# Side-chain chemistry of a minibinder against a GP46 family protein

This site on a GP46 family protein from Chromobacteriaceae poses a mixed chemical problem. A helix crowded with arginines and glutamates lies beside a strand that exposes backbone groups, another glutamate and a phenylalanine. A binder, here an 84-residue helical minibinder, must accommodate both signs of charge and a nonpolar surface within a small area.

Target sequence: MDAFISPQTRDYDGTQVTSLENAVYLRLTTPRGSLWHDPTLGSRLHLLAREKDVARVRRLGEEYVREALQPLLDDGRALSLEVFGIRLERGFIAVYAQLTDANGNAVPLNAWVPVS

Starting binder sequence: SIPQLENIMRHYASQVAEDADDLDRKISAGESREVLDEIVRPIDYKLGQSEKHMRNNPGIAPGLRERVAELRQRFEALLRRINQ

Computed backbone of the complex, before any changes:
């Protein structure tokens, strides 16, 4: 089961939107603390892998997504982030959100993040 | 756009209402402060964002403004129970 965000760049140029989507994918799928030289890069979504409380998955998952993507807001690559839904699937967290990029354009985010 | 913001705010209001119910139950059950805070933080965030959107967008529907204000009042009452 793969994430909704396409990991592959098409034959198009490497636009800001493509770069933003790649940065989001990296930050959601990298376990926070796993990179020695950048231990704050990534997300804590993996901590929810065995959580059975659906409401808790949603609450903490939203918080962890905001934590993971906050650097994009801080450096201006995104202007806003709204998280609409978080669900635990078998081995994946489904993330439904929307970013507003630096130009004010809506960038929908539908990602399935491996967490097993 | 204002219709898009209103959809986000309605979604947030629905989640806040559900989480306020859960918070109420857990306060009554005597759950730990840590358990309660896990519910408190997302409610506070969503209300804060909704209030920010209303400040920045005067055209947002008055009915939605009233709903957010009611949810804020309910949340503050729950916080008082936690902090007693």
């Amino acid at each position: 089961m793969d994430a909704f965000i396409s990991p592959q760049t098409r034959d198009y140029d490497g636009t800001q939107v493509t770069s933003l989507e790649n940065a989001v994918y990296l930050r959601l799928t990298t376990p926070r603390g796993s990179l020695w030289h950048d231990p704050t890069l990534g997300s804590r979504l993996h901590l929810l892998a065995r959580e059975k409380d659906v409401a808790r998955v949603r609450r903490l998952g939203e918080e962890y997504v905001r934590e993971a993507l906050q650097p994009l807001l801080d450096d201006g690559r995104a202007l806003s982030l709204e998280v609409f839904g978080i669900r635990l699937e078998r081995g994946f967290i489904a993330v439904y959100a929307q970013l507003t990029d630096a130009n004010g354009n809506a960038v929908p985010l539908n990602a399935w993040v491996p967490v097993s | 756009s204002i219709p898009q913001l209103e959809n986000i705010m309605r979604h947030y209001a629905s989640q806040v209402a559900e989480d306020a119910d859960d918070l109420d139950r857990k306060i009554s059950a005597g759950e730990s402060r840590e358990v309660l805070d896990e519910i408190v933080r997302p409610i506070d965030y969503k209300l804060g964002q909704s209030e920010k959107h209303m400040r920045n967008n005067p055209g947002i529907a008055p009915g939605l403004r009233e709903r957010v204000a009611e949810l804020r009042q309910r949340f503050e009452a729950l916080l008082r129970r936690i902090n007693q």

All structures and changes in binding described here are computed predictions, not measurements.

At the start, binder helix 1 brings I8, H11 and Y12 to the target strand, and D19 and D22 to the target's arginines. Binder helix 2 follows the target helix from E38 to K46 and reaches the strand with H53. Each trial makes one or two swaps in the running best, initially the starting design. Residues belong to the binder unless marked as the target's.

## The face along the target helix

In trial 1, R33→Q with Y45→R is predicted to be strongly unfavorable for binding. R33 has no stable target contact, whereas Y45 rests against target R66. An arginine there might be repelled, but the variant cannot be placed reliably, and neither swap is tested alone.

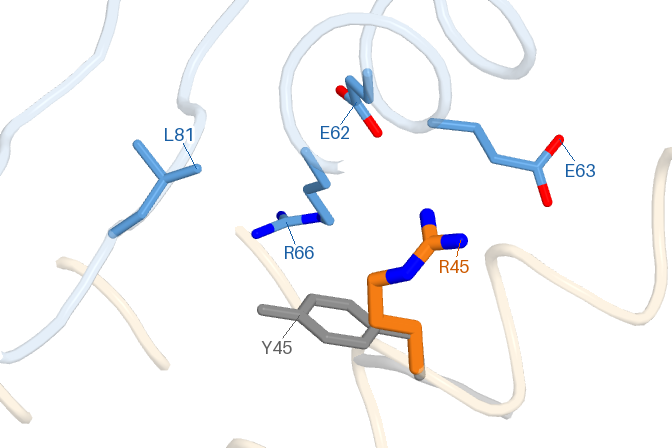
Y45→R overlaid on the earlier pose, with the old side chain gray, the new one orange, and target E62, E63, R66 and L81 blue. Here and below, any dashes link polar atoms that lie close in one sampled model; a bond that most other predictions lack is treated as absent in the text.

With D19→E and E38→F in place in trial 2, the binder is predicted to fall far short of the running best. D19 ordinarily pairs with target R58 and R59, and E38 with target R56. Lengthening one acid and removing the other may disrupt these salt bridges, although the new binding mode is uncertain.

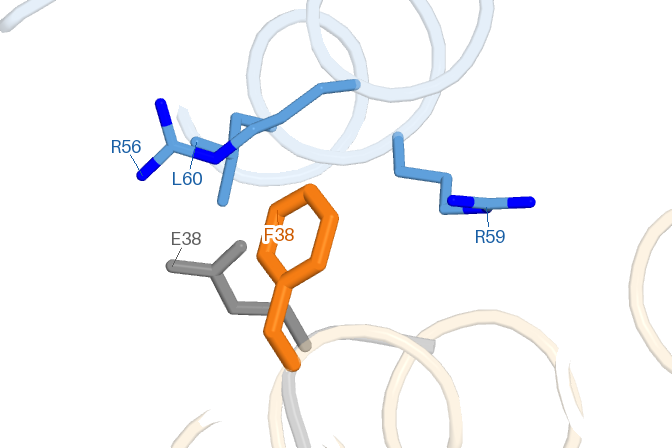
E38→F overlaid on the earlier pose, near target R56, R59 and L60.

When trial 3 introduces I39→V and Y45→F, predicted binding declines sharply. The swaps trim a carbon from the side chain against target R59 and a hydroxyl from the ring against target R66. No dependable complex emerges to show which loss matters.

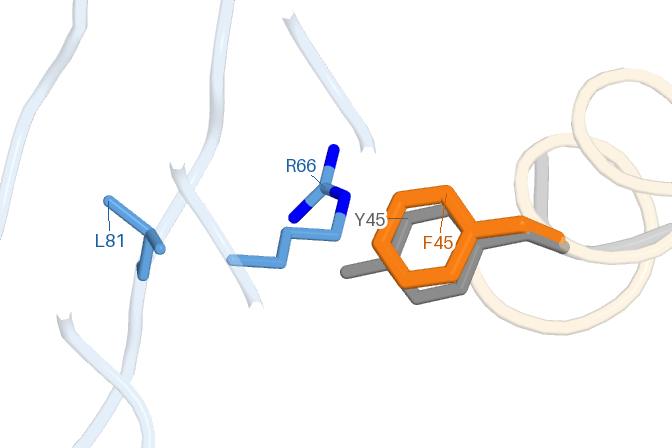
Y45→F overlaid on the earlier pose, near target R66 and L81.

## Between the target helix and strand

In trial 4, the predicted effect of Q49→R on binding is an improvement. Q49 only grazes target E82, whereas the longer, positive arginine forms a salt bridge with it, a likely source of the gain. Y45 also acquires a hydrogen bond to the backbone of target L81. R49 is carried forward.

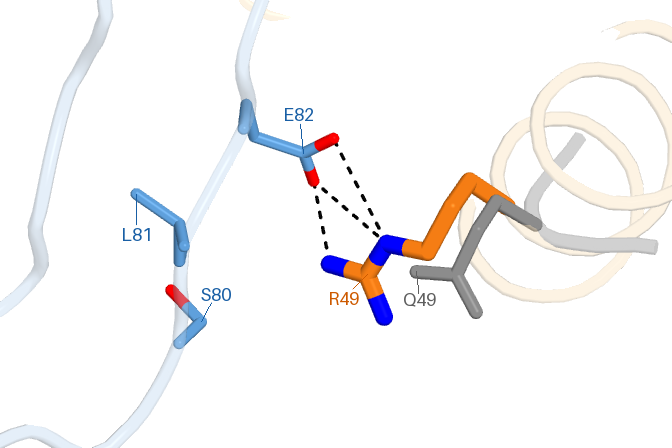
Q49→R beside target S80, L81 and E82.

Y45→S, in trial 5, is computed to be unfavorable. Serine keeps neither the packing against target R66 nor the bond to target L81, presumably because it is too short. R49 now leans against the similarly charged target R66.

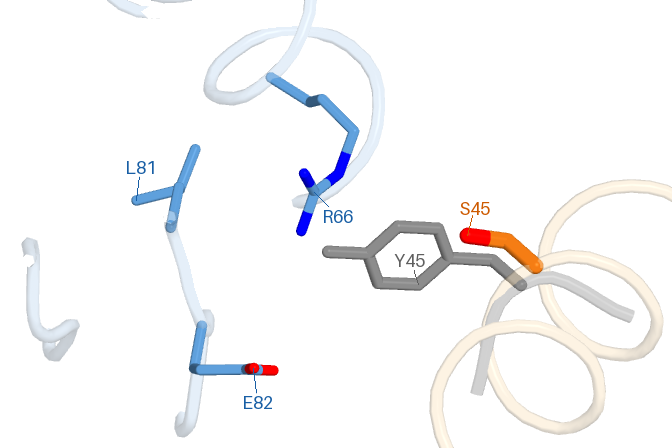
Y45→S beside target R66, L81 and E82.

With E38→M and Y45→F in trial 6, the modelled binder greatly underperforms the running best. Methionine lacks the charge that pairs with target R56, and phenylalanine the hydroxyl available to target L81. Either loss could contribute, but the variant's placement is unresolved.

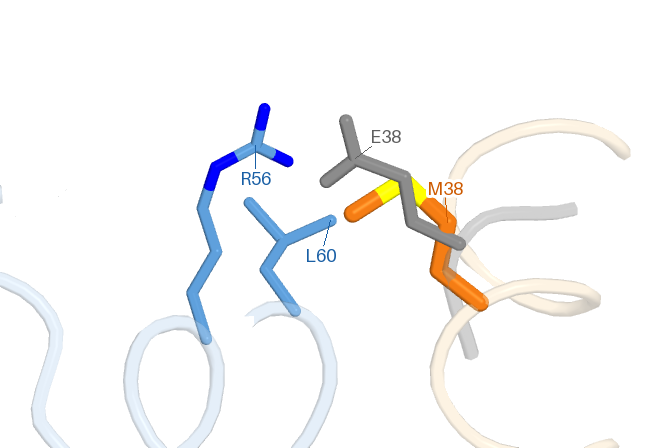
E38→M beside target R56 and L60.

When Y12→F and D22→Q are introduced in trial 7, computed binding drops steeply. Position 12 gives up its hydrogen bond to target E82 and only brushes the strand, while position 22 trades a salt bridge to target R59 for a hydrogen bond. Y45 also loses its backbone bond, so the cost may be shared.

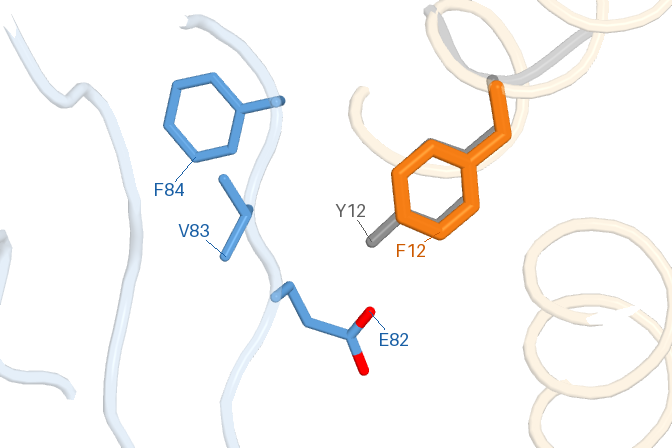
Y12→F beside target E82, V83 and F84.

In trial 8, the predicted effect of K46→M with R49→K is roughly neutral. Their salt bridges to target E62 and E82 disappear as the binder adopts a different pose, with M46 against target F84 and Y96, and K49 skimming target Q98. New nonpolar contact may offset the lost pairs. The running best is unchanged.

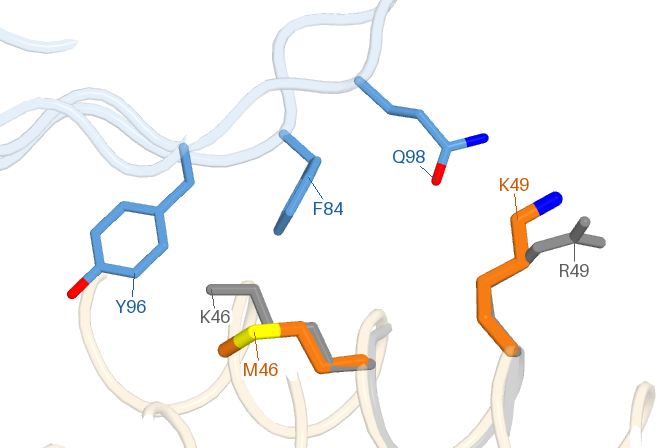
K46→M and R49→K near target F84, Y96 and Q98, with the old binder overlaid on the new pose.

## Binder helix 1 and its neighbors

In trial 9, H11→L with Q15→N is favorable in the prediction. L11 gives up histidine's backbone hydrogen bond to target F84 and most of its contact, while N15 settles against target R58, which Q15 only brushed. Y12 and Y45 now both bond to the backbone of target V83, Y45 leaving target L81, and R49 lies closer against target E82. This reseating may explain the gain, though neither swap can be credited alone. Both are carried forward.

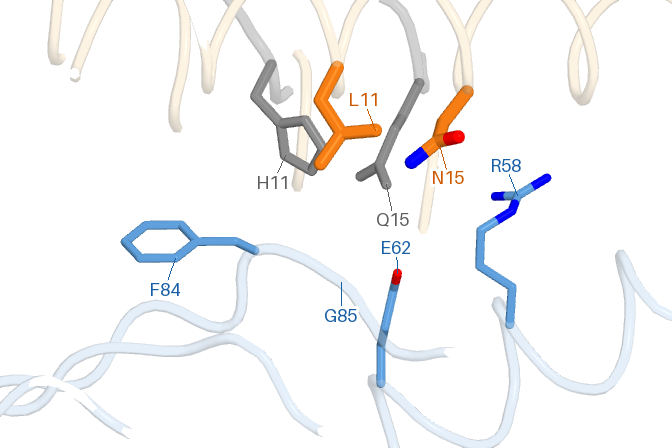
Q15→N and H11→L beside target R58, E62, F84 and G85.

With D19→Q alone in trial 10, the binder is expected to perform far below the running best. D19 bridges target R58 and R59, and a neutral amide cannot balance their charge. That probably explains the loss, although no reliable arrangement is found for the variant.

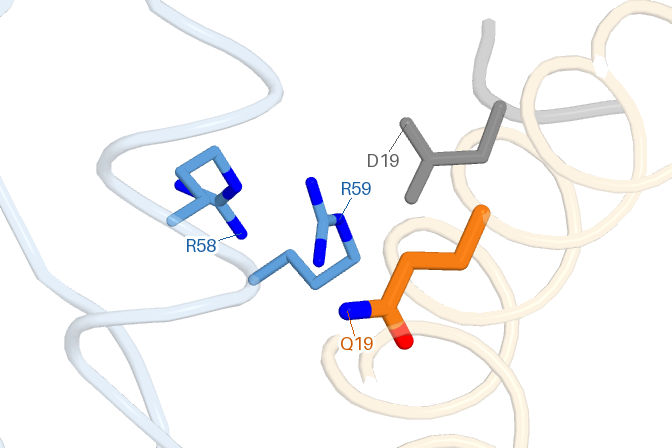
D19→Q beside target R58 and R59.

When trial 11 introduces Y12→L, modelled binding declines greatly. Tyrosine hydrogen-bonds to target E82 and the target V83 backbone while lying against target F84; leucine merely grazes target E82. Y45 loses its backbone bond too, suggesting that Y12 helps seat both helices.

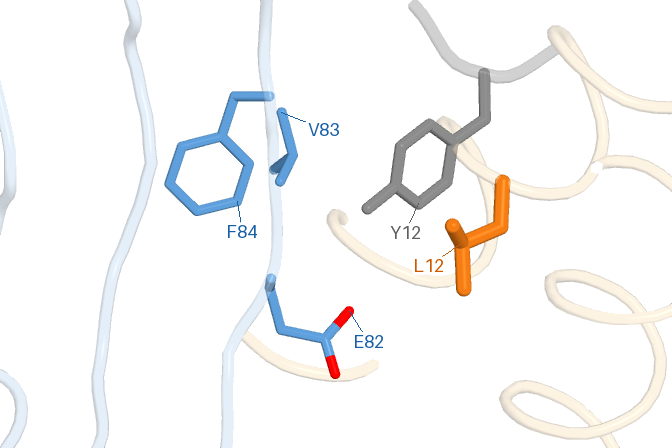
Y12→L beside target E82, V83 and F84.

In trial 12, the computed effect of Y12→F with E18→D is a reduction in binding. Phenylalanine rests against target E82 but makes neither of tyrosine's hydrogen bonds, and the shorter acid loses the salt bridge from E18 to target R58. Both losses plausibly contribute.

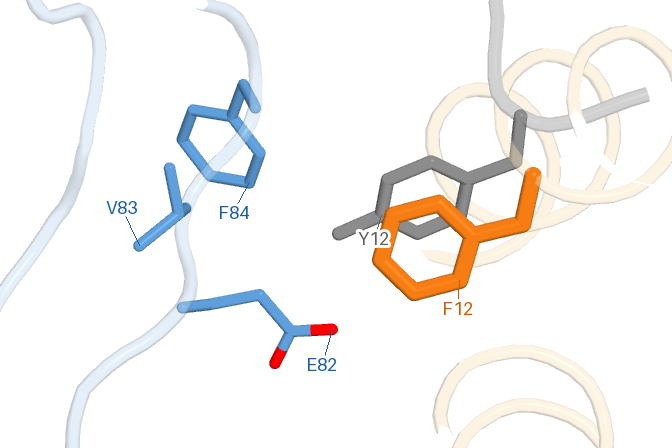
Y12→F with target E82, V83 and F84.

I39→E, in trial 13, is predicted to be highly unfavorable. Glutamate keeps contact with target R59 and even adds a salt bridge. However, D19 loses its packing against that arginine, the positive K26 ends up near it, and Y45 loses its backbone bond. The extra ion pair apparently does not repay the disturbance.

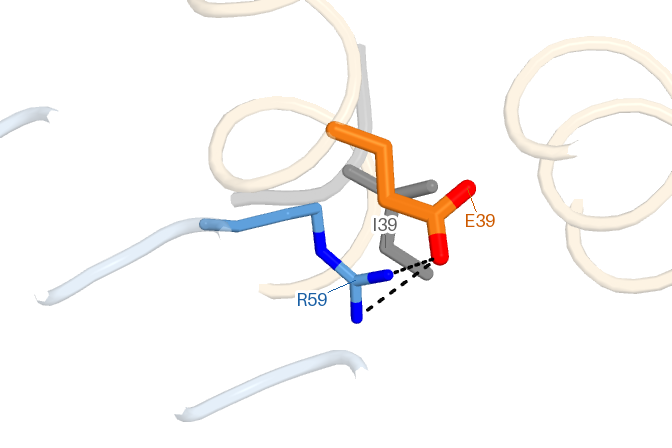
I39→E beside target R59.

With Y12→H and H53→N in trial 14, the binder trails the running best by a wide predicted margin. Both original residues hydrogen-bond to target E82; H12 scarcely reaches it, and N53 has no persistent contact. The smaller side chains seem unable to span the gap.

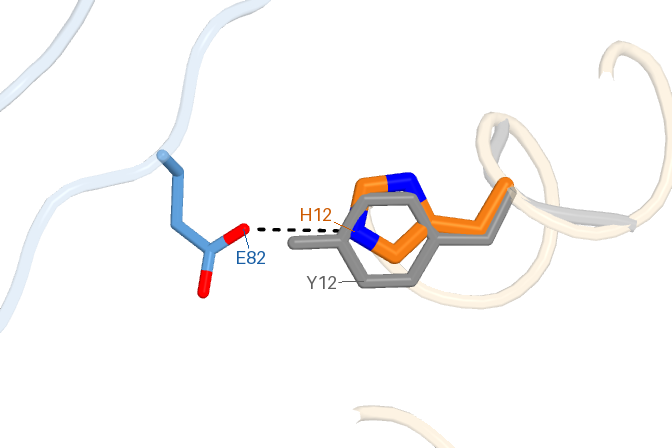
Y12→H near target E82, with the old binder overlaid on the new pose.

## Around target R58, E62 and R66

When N15→E is introduced in trial 15, predicted binding falls sharply. Glutamate still lies against target R58 but brings negative charge near target E62. Repulsion may explain why Y12 leaves target F84 and Y45 loses its bond to target V83.

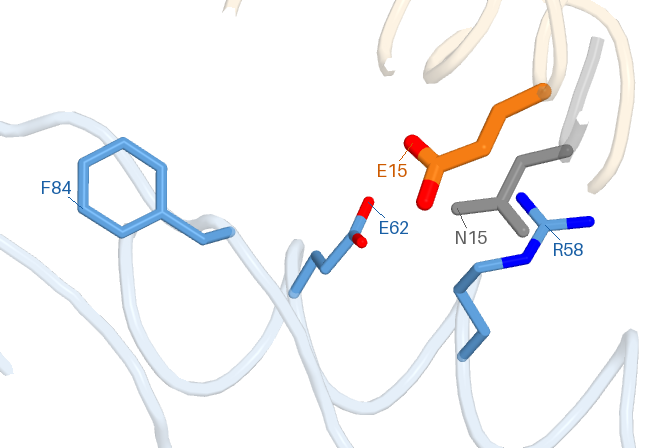
N15→E beside target R58, E62 and F84.

In trial 16, the effect of N15→T with R41→K is a large reduction in computed binding. T15 still meets target R58, and K41 keeps the salt bridge to target E63, so their own contacts do not explain it. The cause may be indirect: Y12 loses its backbone bond, E18 its salt bridge, and D19 its packing against target R59.

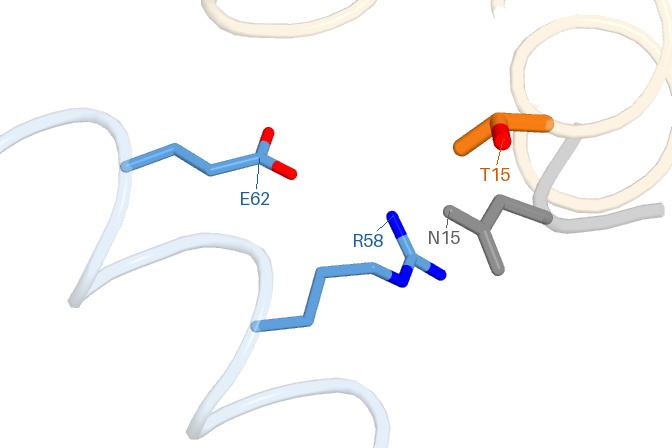
N15→T beside target R58 and E62.

In trial 17, I8→V with Y45→K is modelled as strongly unfavorable. V8 preserves contact with target F84, but K45 puts a positive charge where the ring met target R66. R49 switches its salt bridge from target E82 to target E62, and the backbone bonds from positions 12 and 45 vanish. Lysine is the likelier cause, though it is not tested alone.

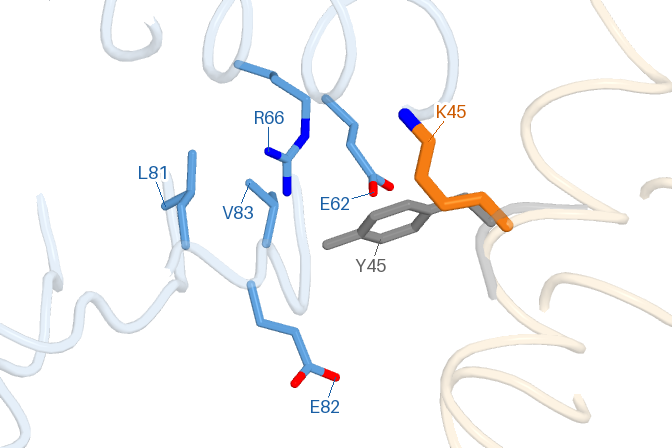
Y45→K beside target E62, R66, L81, E82 and V83.

With N15→D and I39→L in trial 18, the binder is predicted to do far worse than the running best. L39 retains contact with target R59. D15 gains a salt bridge to target R58 but sits near target E62, and both tyrosines lose their bonds to target V83. As with N15→E, repulsion is plausible, though leucine may contribute.

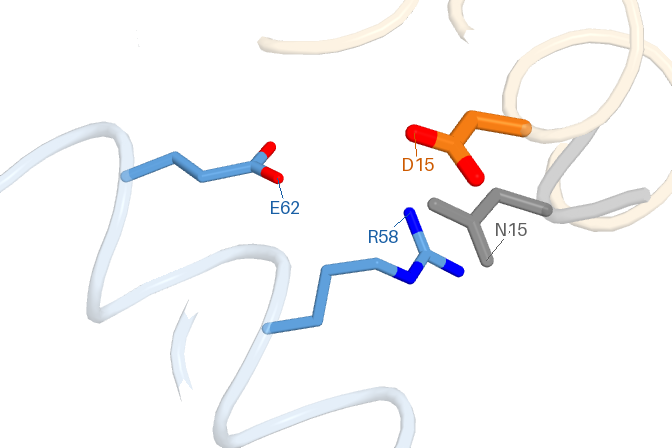
N15→D beside target R58 and E62.

## The whole interface

The overall best is the design from trial 9, carrying H11→L, Q15→N and Q49→R. It is predicted to bind far better than the starting design, and its interface is modelled with confidence.

Final binder sequence: SIPQLENIMRLYASNVAEDADDLDRKISAGESREVLDEIVRPIDYKLGRSEKHMRNNPGIAPGLRERVAELRQRFEALLRRINQ

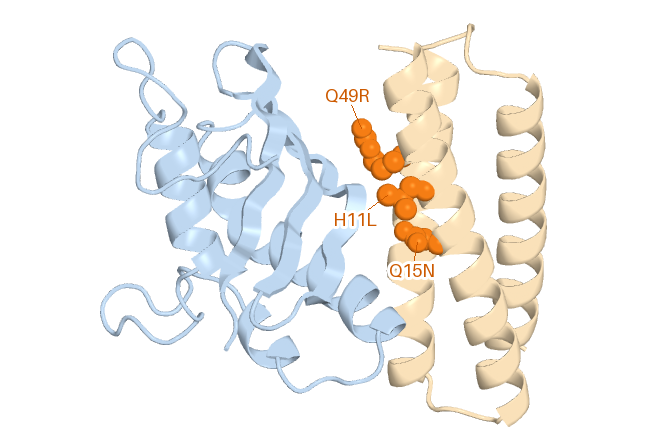
The final complex, with the target pale blue, the binder pale orange, and side chains that differ from the start as orange spheres.

Along the target strand, the predictions favor tyrosines at binder positions 12 and 45, which combine packing against target F84 and R66, respectively, with hydrogen bonds to the target V83 backbone. They also favor arginine at 49, which joins Y12 and H53 around target E82.

Along the target helix, they favor aspartate at 19 between target R58 and R59, with E18, D22 and E38 supplying further acids to the arginine cluster. Isoleucine at 39 lies against target R59, while R41 and K46 pair with target E63 and E62. Neutral asparagine is preferred at 15, in combination with leucine at 11.

The predictions argue against replacing either tyrosine, neutralizing D19, placing positive charge at 45, or adding acids at 15 or 39. On this closely charged surface, a new salt bridge appears to help when it leaves the surrounding packing and backbone hydrogen bonds intact.